# Designing a nanobody against a pentapeptide repeat-containing protein

Target, a pentapeptide repeat-containing protein from Sar (possibly one domain of it): MAEGTFKKVNFKEAVLSKAYAKAADFEGADFSNAVVDRVSFDGSNLKGSIFSNAVLSGTSFVGADLTDSDFTDTYMGEFNLRELCKNPTLKGTNPVTQAPTKESAGCK

Starting nanobody, numbered sequentially along the chain: QVQLQESGGGLVQAGGSLRLSCAVSGIIFSLALMYWYRQAPGKQRELVAIIIPIDRTKYADSAKGRFTISRDNTKNTVYLQMDNLKPEDTAVYYCNALLNNPDYWGQGTQVTVSS

Modelled complex:
């Protein structure tokens, strides 16, 4: 999946454990209820993506564009959540789910 | 020290059932993601089922409808109930735990399904 284009792709309920997804385009992709543990999305475009109810333990978003994403009811460790909340692009509102991005992740 | 000990494997006829157990010590079990993997001879290890701390579960397509993962936090044990077993389910079954990095593995338990 690295460096590929996956705009608006339906990954609902997919099992993507340990996938290598660096520097790829996932704009508007739907990961609802997916198992996305131990994945690197570093440097990826995740603008408008949906992670509702996804398992994100051990997953990295360093340098990812998270604008307008939805992290409602995701499961991740405290360290990963703190790193997620530091991402300056964690803002906006998801155009499909209407989730406010920062609040959906549980960031202040 | 973290220890994962699988049990409950064995020889069973096709259509039969087994319940695997994995007893876990040395981590905060209630906070860990617990996985079952399996590996058949000559094949890569593959995911079978996941249970997260809030008891939400997820299954590989080959396991859906036949296998059930569960956990008992009072016994620090995760289970895999396997029903309607088929010869293609023959494999070594491994317990895997993730709290943080690194993850931890058990030694495995053999399941053999005869026709």
């Amino acid at each position: 999946m690295a460096e590929g284009t996956f705009k608006k792709v339906n990954f609902k309920e997919a099992v993507l454990s340990k996938a290598y997804a660096k520097a790829a385009d996932f704009e508007g992709a739907d990961f609802s209820n997916a198992v996305v543990d131990r994945v690197s999305f570093d440097g990826s475009n995740l603008k408008g993506s949906i992670f509702s109810n996804a398992v994100l333990s051990g997953t990295s978003f360093v340098g990812a564009d998270l604008t307008d994403s939805d992290f409602t009811d995701t499961y991740m460790g405290e360290f990963n959540l703190r790193e997620l909340c530091k991402n300056p692009t964690l803002k906006g509102t998801n155009p499909v789910t209407q989730a406010p991005t920062k609040e959906s992740a549980g960031c202040k | 020290q973290v220890q994962l000990q699988e049990s409950g494997g064995g020889l069973v006829q096709a259509g039969g059932s087994l319940r695997l157990s994995c007893a876990v010590s040395g981590i905060i079990f209630s906070l860990a993601l617990m996985y079952w993997y399996r590996q058949a001879p000559g094949k890569q290890r593959e995911l079978v089922a996941i249970i997260i701390p809030i008891d939400r579960t997820k299954y590989a397509d080959s396991a859906k409808g036949r296998f059930t993962i569960s956990r008992d936090n009072t016994k620090n044990t995760v289970y895999l109930q396997m029903d309607n077993l088929k010869p293609e389910d023959t494999a070594v079954y491994y317990c895997n735990a993730l709290l943080n990095n690194p993850d931890y593995w058990g030694q495995g338990t053999q399941v053999t399904v005869s026709s």

Every structure and binding outcome here is a computer prediction, not a measurement.

## 1. Arg56Met

Q: Could Arg56Met, in the binder's CDR2, cost it some of its predicted grip on the target?

A: No, the predicted grip stays about as before. Methionine replaces a positive charge with a flexible, nonpolar chain, but neither version has a reliable placement on the target, so there are no contacts to compare. The starting sequence remains the template, meaning the best design so far, on which each new variant is built.

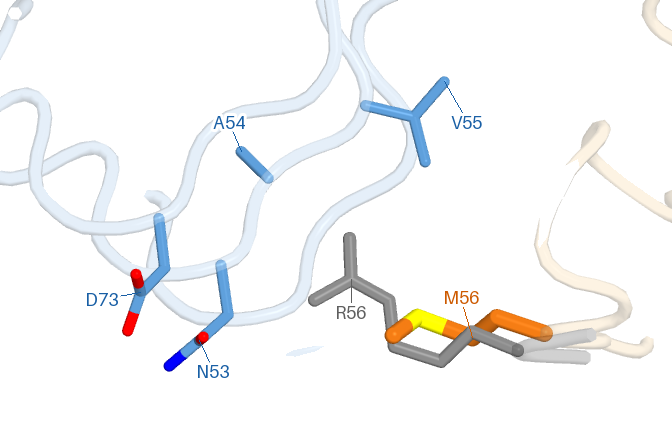
Arg56Met near target Asn53, Ala54, Val55 and Asp73, with the old side chain in gray, the new one in orange and target residues in blue. The close-ups each come from a single predicted structure, whose polar contacts are dashed; only those that persist from model to model count as bonds in the text.

## 2. Pro53Leu and Leu98Glu

Q: Assume Pro53Leu in CDR2 and Leu98Glu in CDR3 are introduced together. Is binding predicted to drop?

A: Yes, it is predicted to drop. One mutation frees a backbone constrained by proline, and the other puts a charge in place of a hydrophobic group. With the binding position uncertain before and after, contacts cannot explain the decline. Neither mutation is kept.

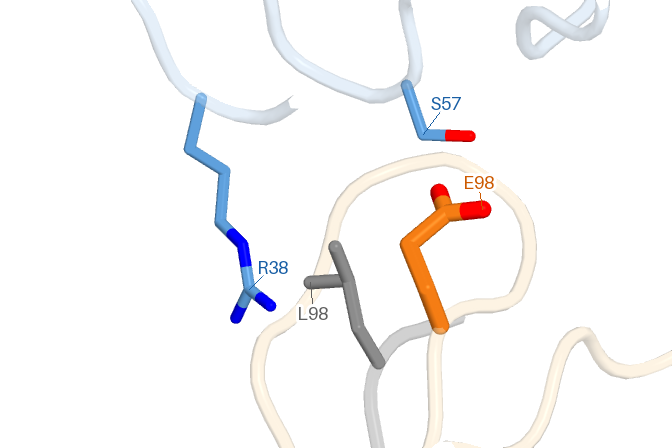
Leu98Glu with target Arg38 and Ser57.

## 3. Leu31Lys

Q: What is the verdict on Leu31Lys in CDR1: a help, a hindrance, or neither for predicted binding?

A: A help. Leu31 has no dependable contacts, whereas the lysine just grazes target Tyr75. A long, charged side chain may suit an exposed edge better than leucine does, but so faint a contact does not account for the gain. This variant becomes the template.

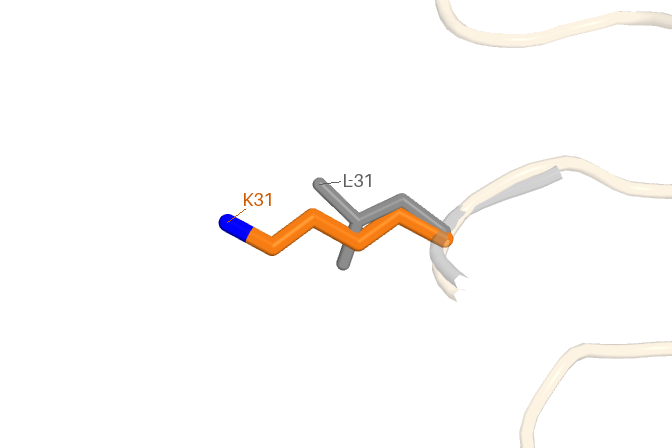
Leu31Lys, with no target residue close enough to be drawn.

## 4. Leu33Thr

Q: Is the Leu33Thr variant, changed in CDR1, predicted to improve on the template?

A: Yes, and by a wide margin. Leu33 rests against target Ser57 and Tyr75. The smaller threonine gives up the tyrosine contact but still lies against Ser57, and now hydrogen-bonds to it. A compact side chain with a hydroxyl seems a better partner for this small polar residue.

The effects spread along the binder. Its Lys31 gains a salt bridge with target Glu78, its Lys58 hydrogen-bonds to the backbone of target Asn53, and its Arg56 moves a hydrogen bond from that backbone to the backbone of target Asp73. Thr33 is carried forward.

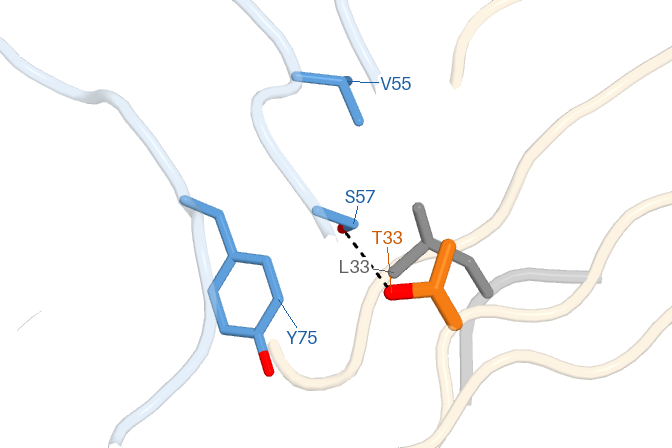
Leu33Thr with target Val55, Ser57 and Tyr75.

## 5. Thr33Ser, Tyr35Leu and Leu98Glu

Q: With Thr33Ser and Tyr35Leu in CDR1 and Leu98Glu in CDR3, is the binder predicted to hold more tightly than the template?

A: No, predicted binding is far weaker. In the template, Thr33 bonds to target Ser57, Tyr35 hydrogen-bonds to target Asp37 while lying against it and Arg38, and Leu98 nestles against target Arg38 and Ser57. The variant has no convincing placement.

Serine keeps a hydroxyl but loses a methyl group, leucine cannot make tyrosine's hydrogen bond, and glutamate brings a negative charge near target Asp37. Any of these could contribute, and all three are discarded.

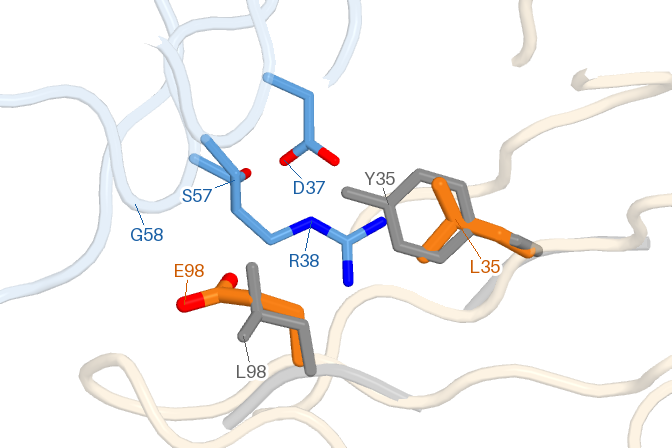
Leu98Glu and Tyr35Leu with target Asp37, Arg38, Ser57 and Gly58.

## 6. Lys58Arg

Q: Does Lys58Arg in CDR2 help or hurt predicted binding?

A: Neither. Both side chains lie along target Val35 and Val55 and hydrogen-bond to the backbone of target Asn53. Each offers a nonpolar stem and a hydrogen-bonding tip, which is probably why they are interchangeable here. The template keeps lysine.

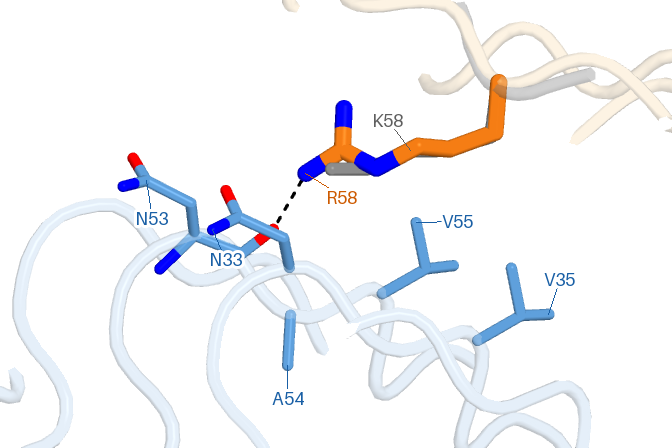
Lys58Arg with target Asn33, Val35, Asn53, Ala54 and Val55.

## 7. Pro53Val

Q: Could Pro53Val in CDR2 loosen the binder's predicted grip?

A: Yes, the predicted grip loosens. Proline and valine both sit against target Tyr75, so the contacts do not explain the difference. Valine branches close to the backbone and may fit this loop less comfortably. Pro53 stays.

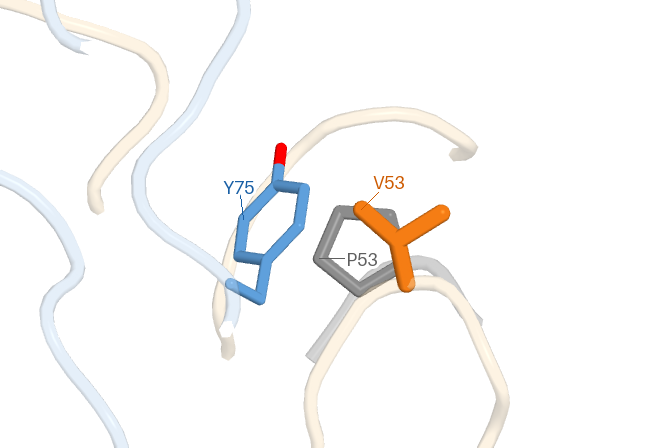
Pro53Val with target Tyr75.

## 8. Lys31Gly, Leu98Ser and Asp103Trp

Q: Assume Lys31Gly in CDR1 is combined with Leu98Ser and Asp103Trp in CDR3. Is binding predicted to drop?

A: Yes, it is predicted to drop sharply. The template's Lys31 forms a salt bridge with target Glu78, its Asp103 pairs with target Lys18 and Arg38, and its Leu98 leans on target Arg38 and Ser57. The mutations remove both charges and shrink the hydrophobic contact, and the binder no longer docks reliably. Their separate costs are unknown, and the template is unchanged.

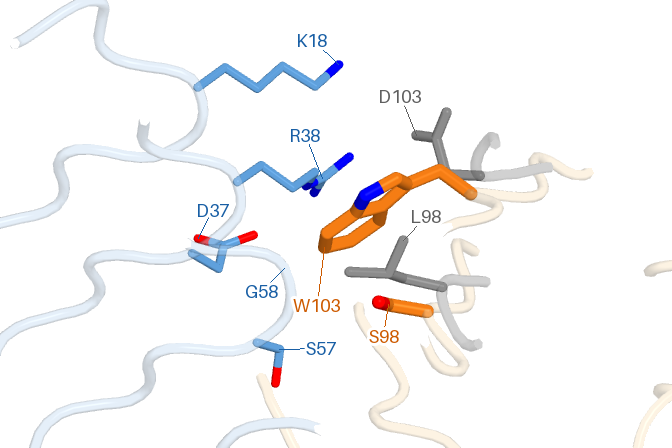
Asp103Trp and Leu98Ser with target Lys18, Asp37, Arg38, Ser57 and Gly58.

## 9. Arg56Met and Pro102Val

Q: Are Arg56Met in CDR2 and Pro102Val in CDR3 a predicted help, a hindrance, or neither?

A: A help. Methionine gives up arginine's hydrogen bond to the backbone of target Asp73 and only brushes target Asn53, Val55 and Asp73. Binder position 102 makes no lasting contact as either proline or valine, but neighboring Asn101 gains a hydrogen bond to target Asn80.

Removing the proline may let CDR3 settle differently. Arg56Met alone makes little difference in variant 1, but that is a different background, so the credit cannot be divided. Both mutations enter the template.

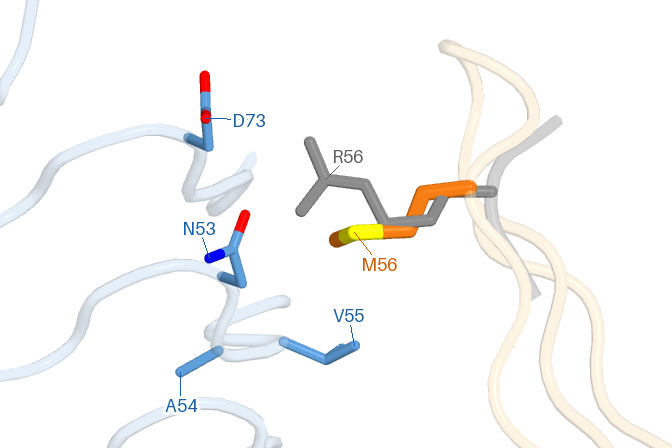
Arg56Met with target Asn53, Ala54, Val55 and Asp73.

## 10. Ile52Pro, Pro53Leu and Asp103Glu

Q: Is a variant with Ile52Pro and Pro53Leu in CDR2 and Asp103Glu in CDR3 predicted to improve on the template?

A: Yes, it is a predicted improvement. The proline shifts one place along CDR2, yet binder position 52 still meets target Val55 and Tyr75, and position 53 still meets Tyr75. The binder's Met56 now settles against target Val55.

In this template Asp103 forms a salt bridge only with target Arg38, while the longer glutamate reaches Lys18 as well. Both the extra reach and a reshaped CDR2 could contribute, though no mutation is isolated. All three are kept.

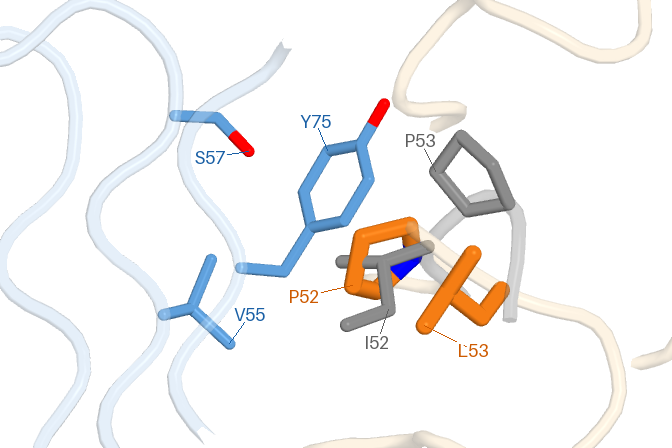
Ile52Pro and Pro53Leu with target Val55, Ser57 and Tyr75.

## 11. Tyr35Ile and Asn101Lys

Q: Do Tyr35Ile in CDR1 and Asn101Lys in CDR3 give tighter predicted binding than the template?

A: No, predicted binding is much weaker. Tyr35 supplies its hydrogen bond to target Asp37 and its contact with Arg38, while Asn101 rests on target Phe79 and hydrogen-bonds to Asn80. Isoleucine lacks the ring and hydroxyl, and lysine replaces a short neutral amide with a long charged chain. Either could explain why the variant finds no trustworthy position, and neither is retained.

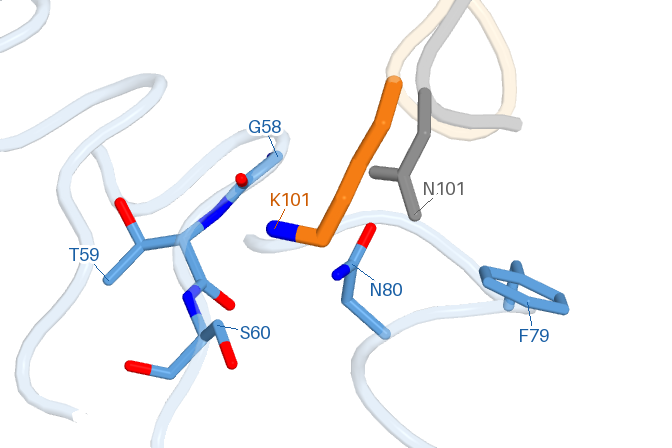
Asn101Lys with target Gly58, Thr59, Ser60, Phe79 and Asn80, the variant laid onto the earlier design's pose.

## 12. Met56Leu

Q: Does Met56Leu in CDR2 help or hurt predicted binding?

A: It hurts. Methionine lies against target Val55, whereas leucine only skims target Val55 and Tyr75. Both are hydrophobic, so shape is the likelier cause: an unbranched, flexible chain may reach a surface that a shorter, forked one cannot. Met56 stays.

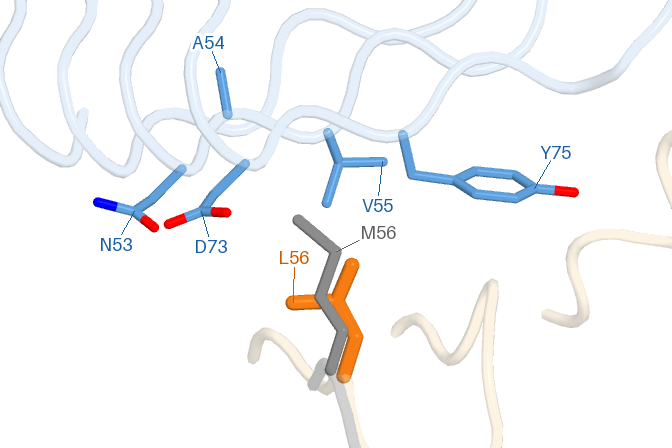
Met56Leu with target Asn53, Ala54, Val55, Asp73 and Tyr75.

## 13. Pro52Thr

Q: Could Pro52Thr in CDR2 cost the binder some of its predicted grip?

A: Yes, a great deal of it. Threonine touches target Val55 and Tyr75 just as proline does, but the binder's Lys31 loses both its backbone hydrogen bond to target Tyr75 and its salt bridge with Glu78.

Nonpolar isoleucine at position 52 also allows that salt bridge in earlier templates. This suggests that a polar group here, perhaps along with a looser loop, disturbs how neighboring CDR1 sits. Pro52 is retained.

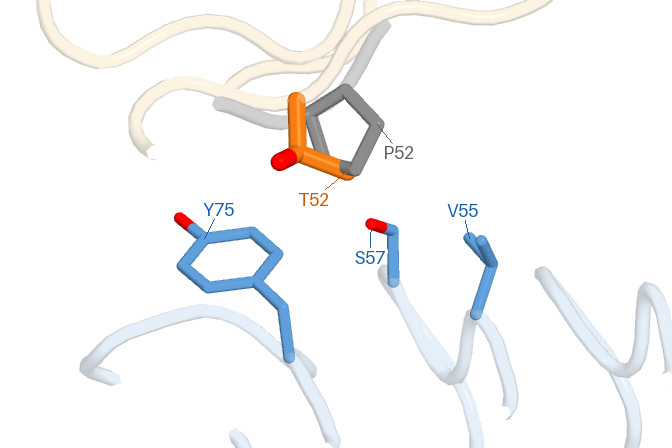
Pro52Thr with target Val55, Ser57 and Tyr75.

## 14. Glu103Phe

Q: Assume Glu103Phe is introduced in CDR3. Is binding predicted to drop?

A: Yes, it is predicted to fall steeply. Glutamate pairs with target Lys18 and Arg38, which an uncharged ring cannot do, and the variant has no well-defined position on the target. Since this mutation stands alone, it is good evidence that this spot calls for an acid. The template keeps Glu103.

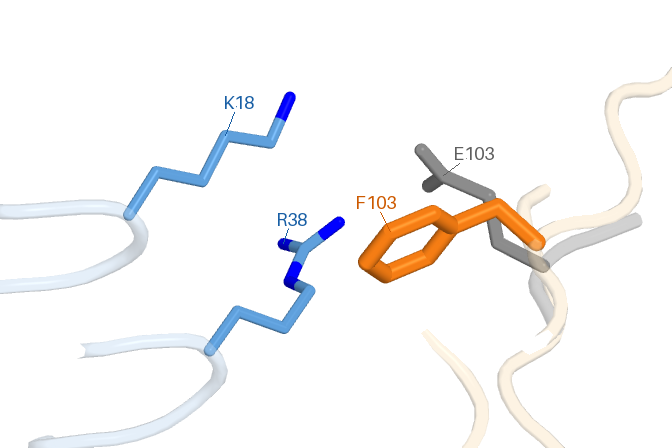
Glu103Phe with target Lys18 and Arg38.

## 15. Tyr35Gly

Q: Is Tyr35Gly in CDR1 a help, a hindrance, or neither for predicted binding?

A: A major hindrance. Glycine removes the entire side chain that hydrogen-bonds to target Asp37 and presses against Asp37 and Arg38, and no credible docking remains. This isolates the importance of Tyr35, though it does not separate the ring's contribution from the hydroxyl's. Tyrosine stays.

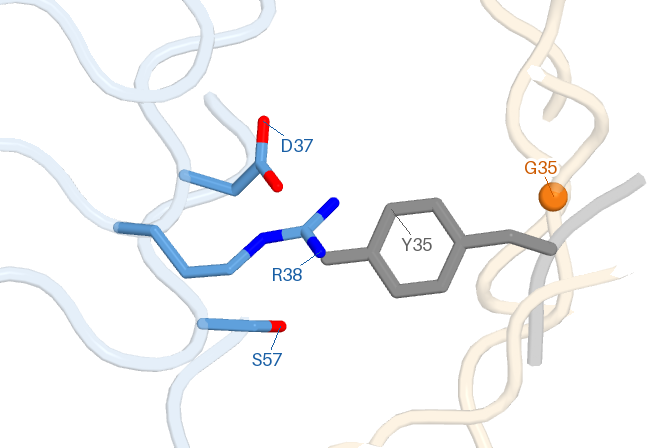
Tyr35Gly with target Asp37, Arg38 and Ser57.

## 16. Tyr35Val and Leu98Ile

Q: Is the variant with Tyr35Val in CDR1 and Leu98Ile in CDR3 predicted to improve on the template?

A: No, it is predicted to be a long step backward. Valine can neither span tyrosine's length nor hydrogen-bond to target Asp37. Isoleucine is about as hydrophobic as the leucine that rests on target Arg38 and Ser57, but branches differently. The binder's placement becomes uncertain. Given variant 15, losing tyrosine may be enough to explain this, leaving the effect of isoleucine unknown. Both mutations are dropped.

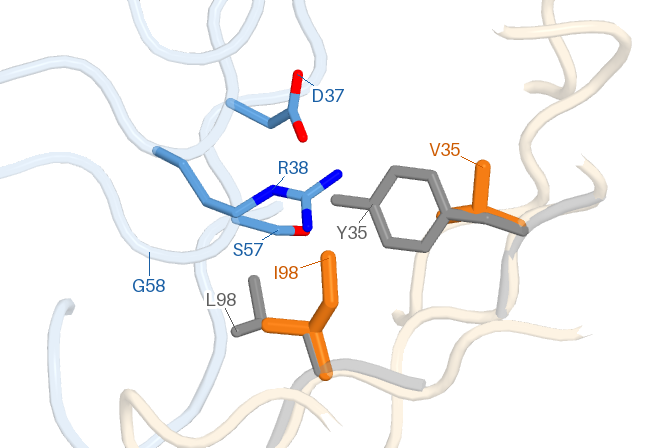
Leu98Ile and Tyr35Val with target Asp37, Arg38, Ser57 and Gly58, the variant laid onto the earlier design's pose.

## 17. Tyr35Trp, Leu98Asn and Asn101Thr

Q: With Tyr35Trp in CDR1 and Leu98Asn and Asn101Thr in CDR3, is binding predicted to be tighter than the template's?

A: No, it is predicted to be far weaker. Tryptophan is aromatic, but it is bulkier than tyrosine and lacks its hydroxyl for target Asp37. Asparagine makes the contact with target Arg38 and Ser57 polar, and threonine shortens the side chain that meets target Phe79 and Asn80. The variant has no reliable placement, and the loss cannot be pinned on one mutation. The template stands.

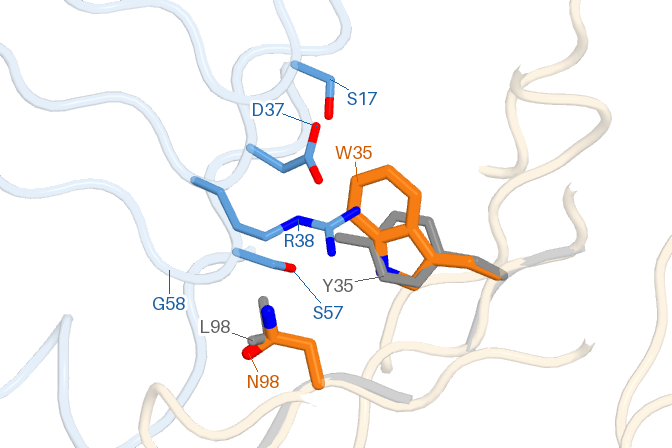
Tyr35Trp and Leu98Asn with target Ser17, Asp37, Arg38, Ser57 and Gly58.

## What the target wants from a binder

The best design overall is variant 10: QVQLQESGGGLVQAGGSLRLSCAVSGIIFSKATMYWYRQAPGKQRELVAIIPLIDMTKYADSAKGRFTISRDNTKNTVYLQMDNLKPEDTAVYYCNALLNNVEYWGQGTQVTVSS

It carries Leu31Lys, Leu33Thr, Ile52Pro, Pro53Leu, Arg56Met, Pro102Val and Asp103Glu. It is predicted to bind far better than the starting nanobody, with a confidently modelled interface.

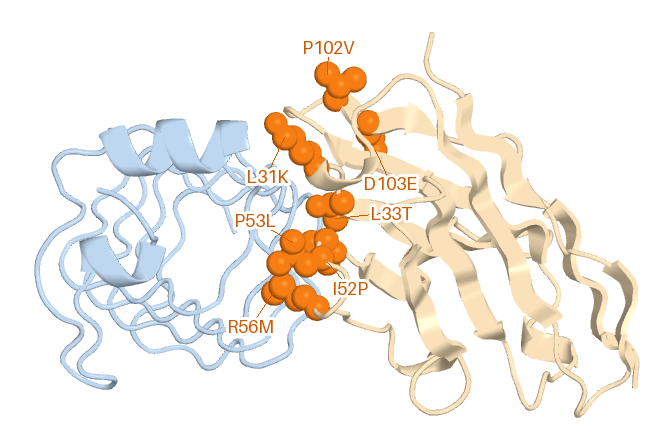
The final complex, with the target in pale blue, the binder in pale orange and the side chains that differ from the start as orange spheres.

The predictions favor a polar network around target Asp37, Arg38 and Ser57. On the binder, that means small, hydroxyl-bearing Thr33 for Ser57, Tyr35 for Asp37 and Arg38, and an acid at 103 for Lys18 and Arg38. The binder's Leu98 adds hydrophobic contact, while its Asn96 and framework Tyr37 hydrogen-bond to target Arg38. None of these last three is tested alone.

Against target Val35, Val55 and Tyr75, the predictions favor nonpolar CDR2 side chains: Ile50, Pro52, Leu53 and flexible Met56, with lysine or arginine at 58 also reaching the backbone of target Asn53. At the target's helix, the favored design pairs its Lys31 with Glu78 and sets its Asn101 against Phe79 and Asn80.

The predictions argue most strongly against removing the binder's Tyr35, replacing its acid at 103 with an aromatic ring, putting threonine at 52 or returning to leucine at 33. They also disfavor leucine at 56 and valine at 53, at least in the templates where those are tried.